User: The site on this UPAR/Ly6 domain-containing protein from Oncorhynchus mixes oily strands and helix with charged side chains. How can an antibody Fv satisfy both kinds of surface?

Target: VFVFCTGFLLFTVDCCGLRCNLCIGNGCRNTVETCRIDHDTCATVIFKYPLPISYFKRCMKMSAYMLLGSNKDIDAYCCTTNQCN

Starting Fv: VH: QVQLQESGPGLVKPSETLSLTCTVSGGLILIIYYAWGWIRQPPGKGLEWIGSIDVSLDSYYNPSLKSRVTISVDTSKNQFSLKMNSMTAADTAVYYCARQREIYSDYDPDGIVSYFQYWGQGTLVTVSS VL: QSALTQPPSVSGAPGQRVAISCTGSSANIDDDYVIHWYQQLPRTAPKLLIYGASNRSSGVPDRFSGSQSGTSASLVITGLQPEDEADYFCQSSDSFTRIPVFGTGTKVTVL

A model of the two together, with the target as the first chain:
């Protein structure tokens, strides 16, 4: 049961595992990565400080997502369906 | 300028756990495009990468050490740490922390160009009974 | 385990040119890798010297140069000076495994 994602708690894990958009840094081109077994969410993480704003999208552990999102200068979003980020 | 400083015990008994901390000053530990790594050097010998932790807090390790190594971050103290279980005399080395520049390929998501930009001064860890 | 192979030592007189090779093992290295170089002065930490095959790190004199072709790279020191006496290590960025691999190291002696 996931409390911190968009409010949907259904895992959709196919035979290849969760797949997330991968994009690191401003101007990045989206690619797709298959998550390792210990990465259970797709995330978008936005660094509001220092300027200019920067971001990444990738597979993450839920615990890592929560730790980053607890920082006042970071906005974090997650979801649990393929390429939802 | 970013500076790194290792701290921890200089002497560890066989079978015990090594715990080292790297304090980062002059820059944020949570910074895009960088990872934070641990490298060791036995006296008179070469360099061996132990592992790194990236900005997404994903840790990755030297396969030969992976079963006994953990790297973590304390964002409130701007520090990252190394724990290494089951130390033996072969683990006697100078341990360095380093800021690692990572460049990702747009065309190959596993294509990372990575090098160690800034290093701490190193701390000698001796494993002896 | 695969390593990057370097000569154990090279030497030269002040003012001379020395070259250090770094050759990859076929077991761990593919055509898509890039070599970086570090200088380690006696009893000090390594310091980044050359990154991305040929780019000098900040503050590195232009008598240091790097090049790369295929699975082999070279660090050249021209105008050798006594303060260049150090250990030099190459390091690859492995496109397959993401594992940084260090070379075996070369001691440069200034005669």
């Amino acid at each position: 049961v996931f409390v911190f994602c968009t409010g949907f708690l259904l895992f959709t894990v196919d035979c290849c595992g969760l797949r997330c958009n991968l994009c690191i840094g401003n101007g990045c081109r989206n690619t797709v990565e298959t998550c390792r077994i210990d990465h259970d969410t797709c995330a978008t993480v936005i660094f509001k400080y220092p300027l200019p704003i920067s971001y990444f999208k990738r597979c993450m552990k839920m615990s890592a997502y929560m730790l980053l999102g607890s920082n006042k200068d970071i906005d974090a979003y997650c979801c649990t369906t393929n390429q939802c980020n | 300028q970013v500076q790194l400083q290792e701290s921890g015990p200089g002497l560890v008994k066989p079978s015990e756990t090594l715990s080292l901390t790297c304090t980062v000053s002059g820059g944020l530990i949570l910074i895009i495009y960088y990872a934070w790594g641990w490298i060791r050097q036995p006296p008179g010998k070469g360099l061996e990468w132990i592992g790194s932790i990236d900005v997404s807090l994903d840790s990755y390790y030297n396969p030969s050490l992976k079963s006994r190594v953990t790297i973590s971050v304390d964002t409130s103290k701007n520090q990252f740490s190394l724990k290494m279980n089951s130390m033996t005399a072969a683990d006697t080395a100078v341990y360095y922390c380093a800021r690692q520049r990572e460049i990702y390929s747009d065309y190959d998501p596993d294509g990372i160009v990575s090098y160690f930009q800034y290093w701490g001064q190193g701390t000698l860890v001796t494993v002896s009974s | 385990q695969s390593a990057l192979t370097q000569p154990p030592s090279v030497s030269g007189a002040p003012g001379q040119r020395v070259a250090i090779s770094c050759t990859g093992s076929s077991a761990n290295i593919d055509d898509d890798y890039v070599i970086h170089w570090y200088q380690q002065l006696p009893r000090t930490a390594p310091k980044l010297l050359i990154y991305g095959a040929s780019n000098r790190s900040s503050g590195v004199p232009d008598r240091f140069s790097g090049s790369q072709s295929g699975t082999s790279a070279s660090l050249v020191i021209t105008g050798l000076q006594p303060e260049d006496e150090a250990d030099y290590f190459c390091q690859s960025s492995d496109s397959f495994t993401r594992i940084p691999v260090f070379g075996t190291g070369t001691k440069v002696t200034v005669l």

Model: Initially, heavy CDR-H1 and CDR-H2 meet the oily surface with aliphatic side chains, while heavy D54 and heavy D58 form salt bridges to target R58 and R36. Light R98 sits near the like charge of target R58. All structures and binding effects here are computed, not measured, and may be mistaken.

Numbering is sequential along each chain. Binder residues are marked heavy or light; unmarked residues are the target's.

User: What does heavy L28P+Q100E do?

Model: It is predicted to strengthen binding and becomes the incumbent, the design to beat. Heavy position 28 loses a glancing contact with P50, and neither new residue steadily touches the target. Heavy I32 shifts from I24 toward F47 and F56, so the benefit may come indirectly, through loop shape.

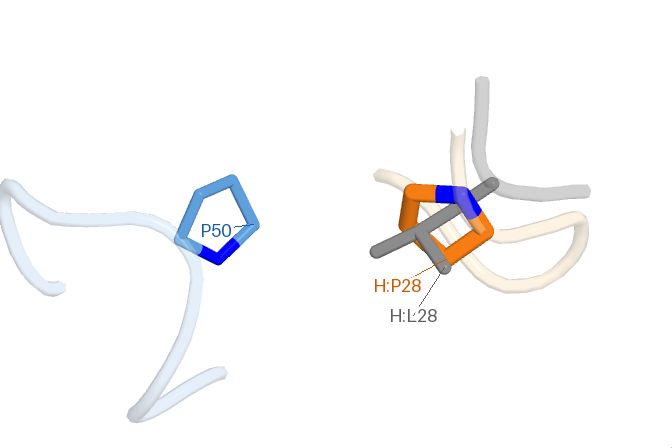
Heavy L28P near target P50, with the old side chain gray, the new one orange and target residues blue. Here and below, any dashes link polar atoms that lie close in one sampled model; the text follows the consensus of the predictions, so the two can differ.

User: And heavy I32N+I103V?

Model: Predicted binding is about the same, so the incumbent stays. Heavy I32 lies against F47, S54, Y55 and F56; asparagine keeps F47 and hydrogen-bonds to S54 and the Y55 backbone, perhaps offsetting the lost packing. Heavy position 103 has no stable contact either way.

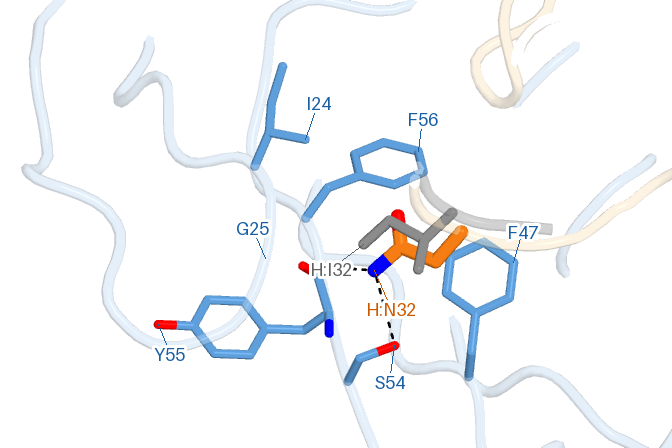
Heavy I32N with target F47, S54, Y55 and F56.

User: How about heavy L30M+P109L?

Model: This variant is predicted to bind worse and is dropped. Heavy position 30 moves from I74 to L68, and heavy position 109, in CDR-H3, from T31 to L22. Both still touch the target, so the contacts leave the loss unexplained.

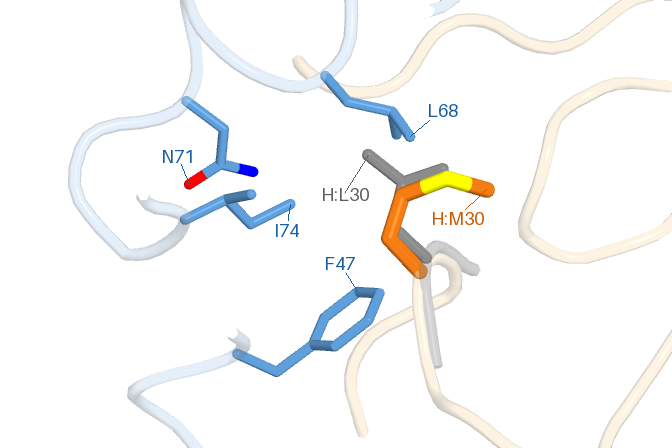
Heavy L30M with target L68 and I74.

User: What happens with heavy I31M+Y33V?

Model: The calculation strongly disfavors it. Heavy Y33 rests on G25 and hydrogen-bonds to the N26 backbone, whereas valine only grazes I24. Heavy position 31 loses a faint contact with F47, and heavy L30 leaves I74. Valine may be too short to cover this target loop, though neither swap is tested alone.

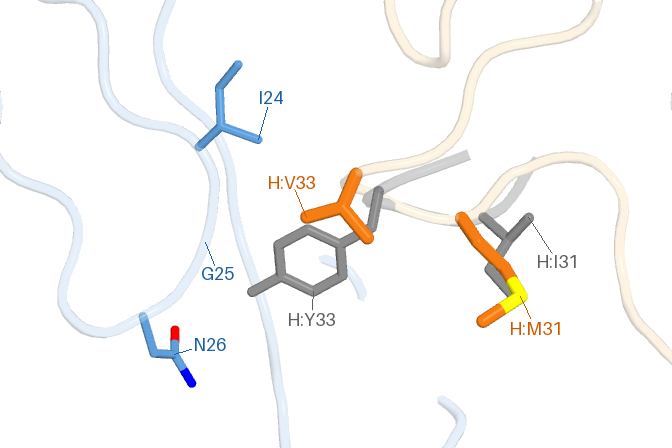
Heavy I31M+Y33V with target I24, G25 and N26.

User: And heavy L57D+Y60M?

Model: It is predicted to bind far more weakly. In the incumbent, heavy L57 lies against helix residues A64 and L67, and heavy Y60 brushes R58. The variant cannot be placed reliably, so its contacts are unknown, but burying a carboxylate against that oily helix would plausibly be costly.

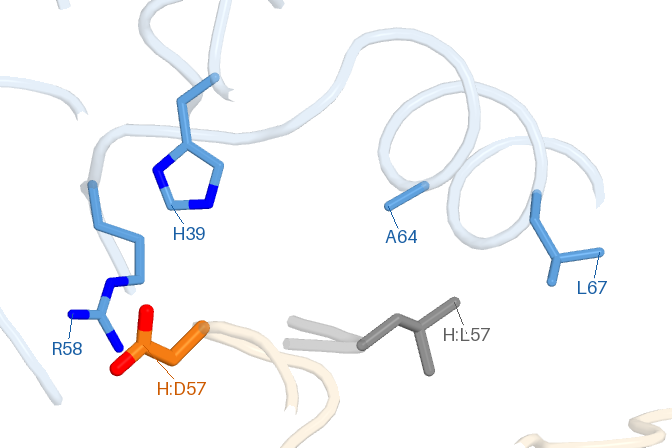
Heavy L57D laid onto the earlier design's pose, with target A64 and L67.

User: What about heavy Y60F+P109S?

Model: The calculation finds little difference, and neither swap is kept. Heavy position 60 trades a marginal contact with R58 for one with R36, while heavy position 109 moves from T31 to L22.

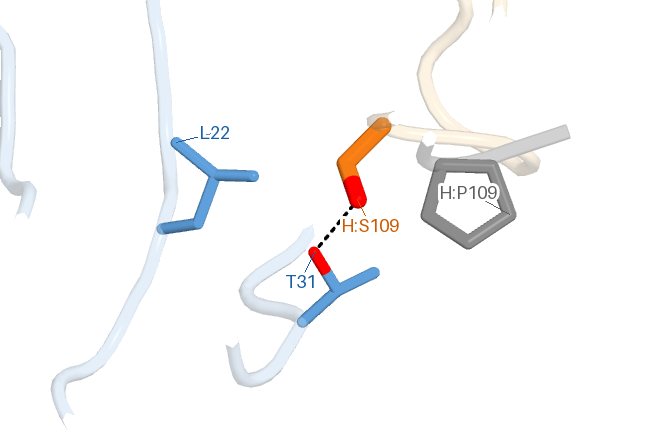
Heavy P109S with target L22 and T31.

User: And heavy I32L+P109S?

Model: This variant is predicted to bind more tightly and becomes the incumbent. Heavy L32 keeps F47 and F56 while releasing S54 and Y55, and heavy S109 again meets L22. Heavy P28 gains Y49 and heavy I31 gains P50, although heavy Y33 loses its hydrogen bond. Since the serine brings no gain alongside heavy Y60F, leucine's fit against the aromatic rings is the likelier cause.

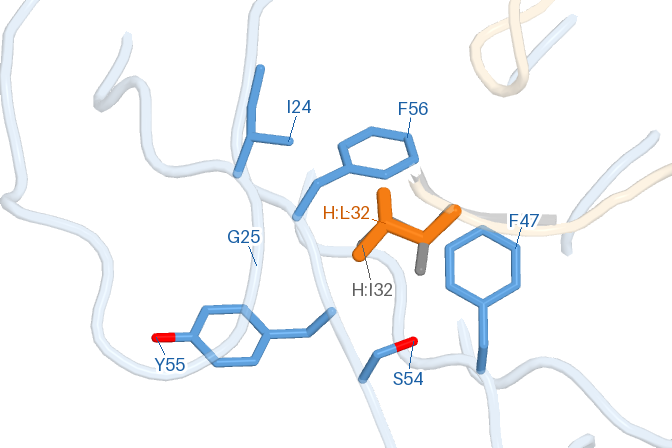
Heavy I32L with target F47, S54, Y55 and F56.

User: How does heavy Y107E+D110H fare?

Model: Predicted binding hardly changes, so the incumbent stands. Glutamate loses heavy Y107's contact with R29 and forms no steady salt bridge in return. Heavy H110 just reaches L22, where aspartate has no lasting contact.

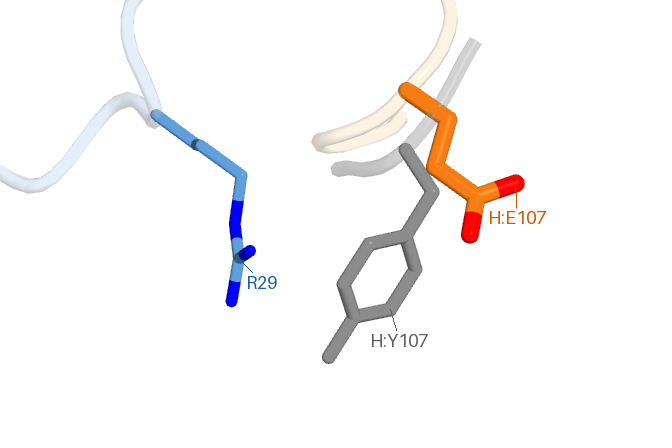
Heavy Y107E with target R29.

User: What about heavy V55P+L57F?

Model: The pair is predicted to weaken binding greatly. Heavy V55 sits against F47 and F56, which proline only skims. Heavy F57 retains leucine's partners A64, L67 and L68, but framework residue heavy T75 loses L67. Proline may distort CDR-H2, or the larger ring may crowd the helix.

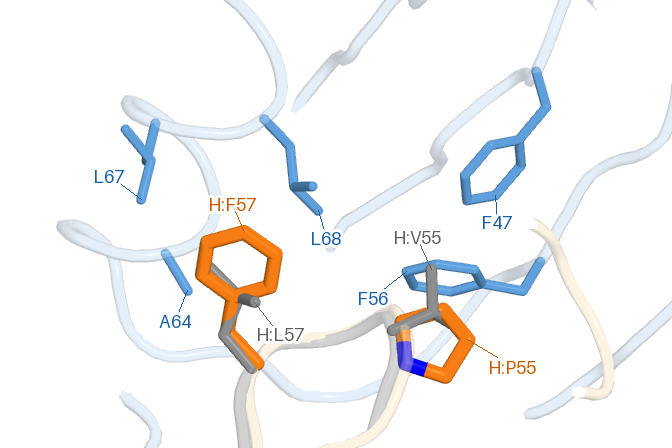
Heavy V55P+L57F with target F47, F56, A64, L67 and L68.

User: And heavy Y33H+D58H?

Model: It comes out about level in the calculation and is not kept. Heavy H33 touches G25 more lightly than tyrosine. Heavy H58 leans on R36, giving up aspartate's salt bridge there and its hydrogen bond to H39. Heavy Y107 may compensate by reaching R36, H39 and R58.

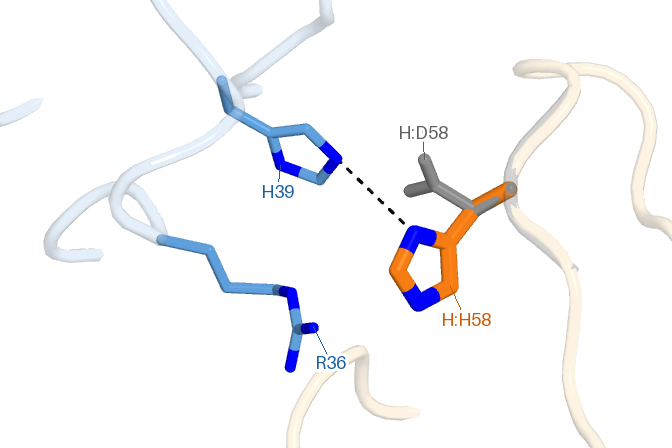
Heavy D58H with target R36 and H39.

User: What does heavy I31Y+S56W do?

Model: Binding is predicted to stay much the same, leaving the incumbent in place. Heavy Y31 adds F47 to the existing P50 contact, and heavy W56 adds I24 and R58 to F56 and M60. However, heavy V55 loses F56 and heavy L57 loses L68, so the added bulk may simply displace its neighbors.

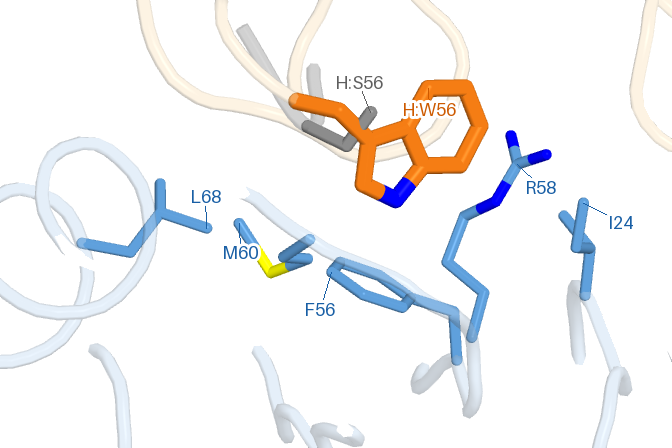
Heavy S56W with target I24, F56, R58 and M60.

User: And heavy L30I+L32I?

Model: This variant is predicted to bind more weakly. Heavy I30 keeps L68 but exchanges I74 for F47. Heavy I32 keeps F47 but leaves F56 for I24, S54 and Y55, and the loop's contacts with Y49 and P50 disappear. Isoleucine branches closer to the backbone than leucine, which may seat CDR-H1 less well.

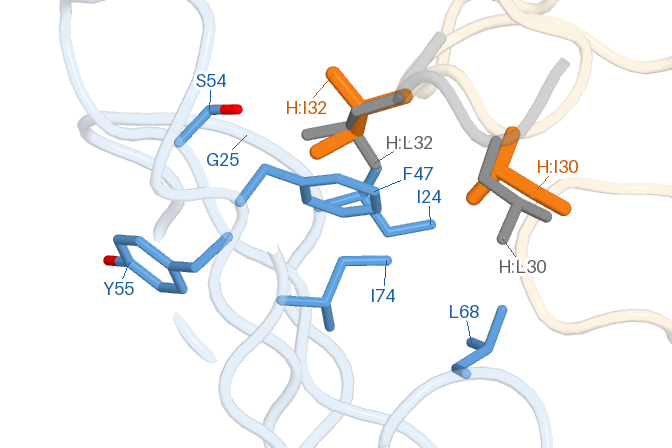
Heavy L30I+L32I with target F47, S54, Y55, L68 and I74.

User: How about heavy L32N+S56A?

Model: The calculation has no clear preference, so the incumbent remains. Heavy N32 again trades F56 for hydrogen bonds to S54 and the Y55 backbone. Heavy A56 keeps serine's partners F56 and M60 and adds R58. The swaps could each be neutral, or could cancel.

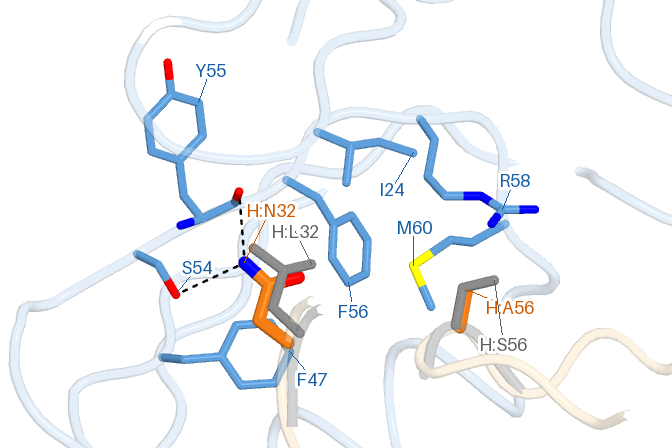
Heavy L32N+S56A with target S54, Y55, F56, R58 and M60.

User: And heavy S56A+D110H?

Model: It is predicted to bind better and takes over as the incumbent. Heavy A56 keeps M60 and shifts from F56 to R58, while heavy position 110 has no persistent contact before or after. Heavy D58 gains a salt bridge to R58, despite approaching the like charge of D38, and heavy Y60 hydrogen-bonds to R36. Removing the serine hydroxyl may let CDR-H2 settle against the arginines, but neither swap is isolated.

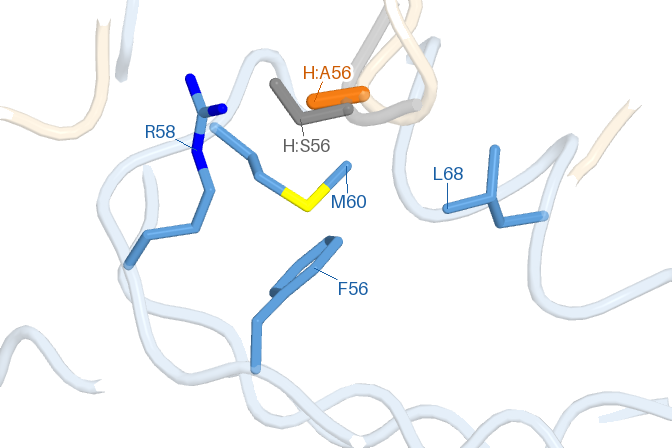
Heavy S56A with target F56, R58 and M60.

User: What happens with heavy L32N+Y107F?

Model: The pair is disfavored by the calculation. Heavy N32 makes its familiar hydrogen bonds and loses F56. Heavy F107 leaves tyrosine's partner T31 and only grazes R29, while heavy D106 loses its salt bridge to R29. Asparagine is tolerated in the earlier pairings, so the CDR-H3 disruption may matter, though either swap could contribute.

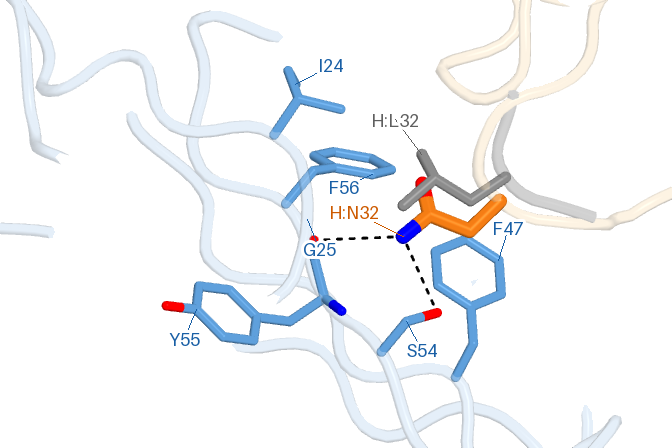
Heavy L32N with target F47, S54, Y55 and F56.

User: Which design comes out best overall?

Model: The one carrying heavy L28P+I32L+S56A+Q100E+P109S+D110H, with the light chain unchanged. It is predicted to bind far better than the start, and its interface is modelled with confidence.

Final Fv: VH: QVQLQESGPGLVKPSETLSLTCTVSGGPILILYYAWGWIRQPPGKGLEWIGSIDVALDSYYNPSLKSRVTISVDTSKNQFSLKMNSMTAADTAVYYCAREREIYSDYDSHGIVSYFQYWGQGTLVTVSS VL: QSALTQPPSVSGAPGQRVAISCTGSSANIDDDYVIHWYQQLPRTAPKLLIYGASNRSSGVPDRFSGSQSGTSASLVITGLQPEDEADYFCQSSDSFTRIPVFGTGTKVTVL

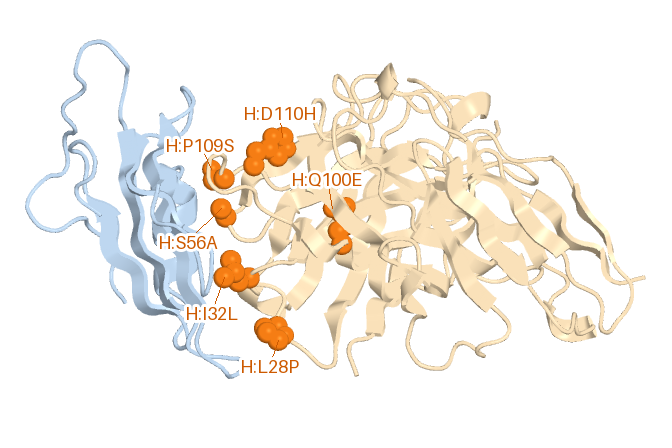
The final complex, with the target pale blue, the binder pale orange and side chains that differ from the start as orange spheres.

User: So what does this target want from a binder?

Model: The predictions favor an aliphatic core: heavy L30 against L68 and I74, heavy L32 against F47 and F56, heavy V55 on F47, and heavy L57 along the helix. Beside it, they favor a design with heavy P28 on Y49, a small heavy A56 by R58 and M60, and a ring at heavy position 33, where histidine also seems tolerated.

The modelled rim is polar. Heavy D58 pairs with R36 and R58, though it appears replaceable; heavy D106 pairs with R29; and heavy S109 hydrogen-bonds to E33.

Because the swaps come in pairs, the cautions are inferences. The predictions argue against charge at heavy position 57, proline at heavy 55 together with phenylalanine at heavy 57, valine at heavy 33, and isoleucines replacing the CDR-H1 leucines. Extra bulk or hydrogen bonds do not reliably improve predicted binding; the calculation appears to favor side chains that fit the oily surface while leaving their neighbors in place.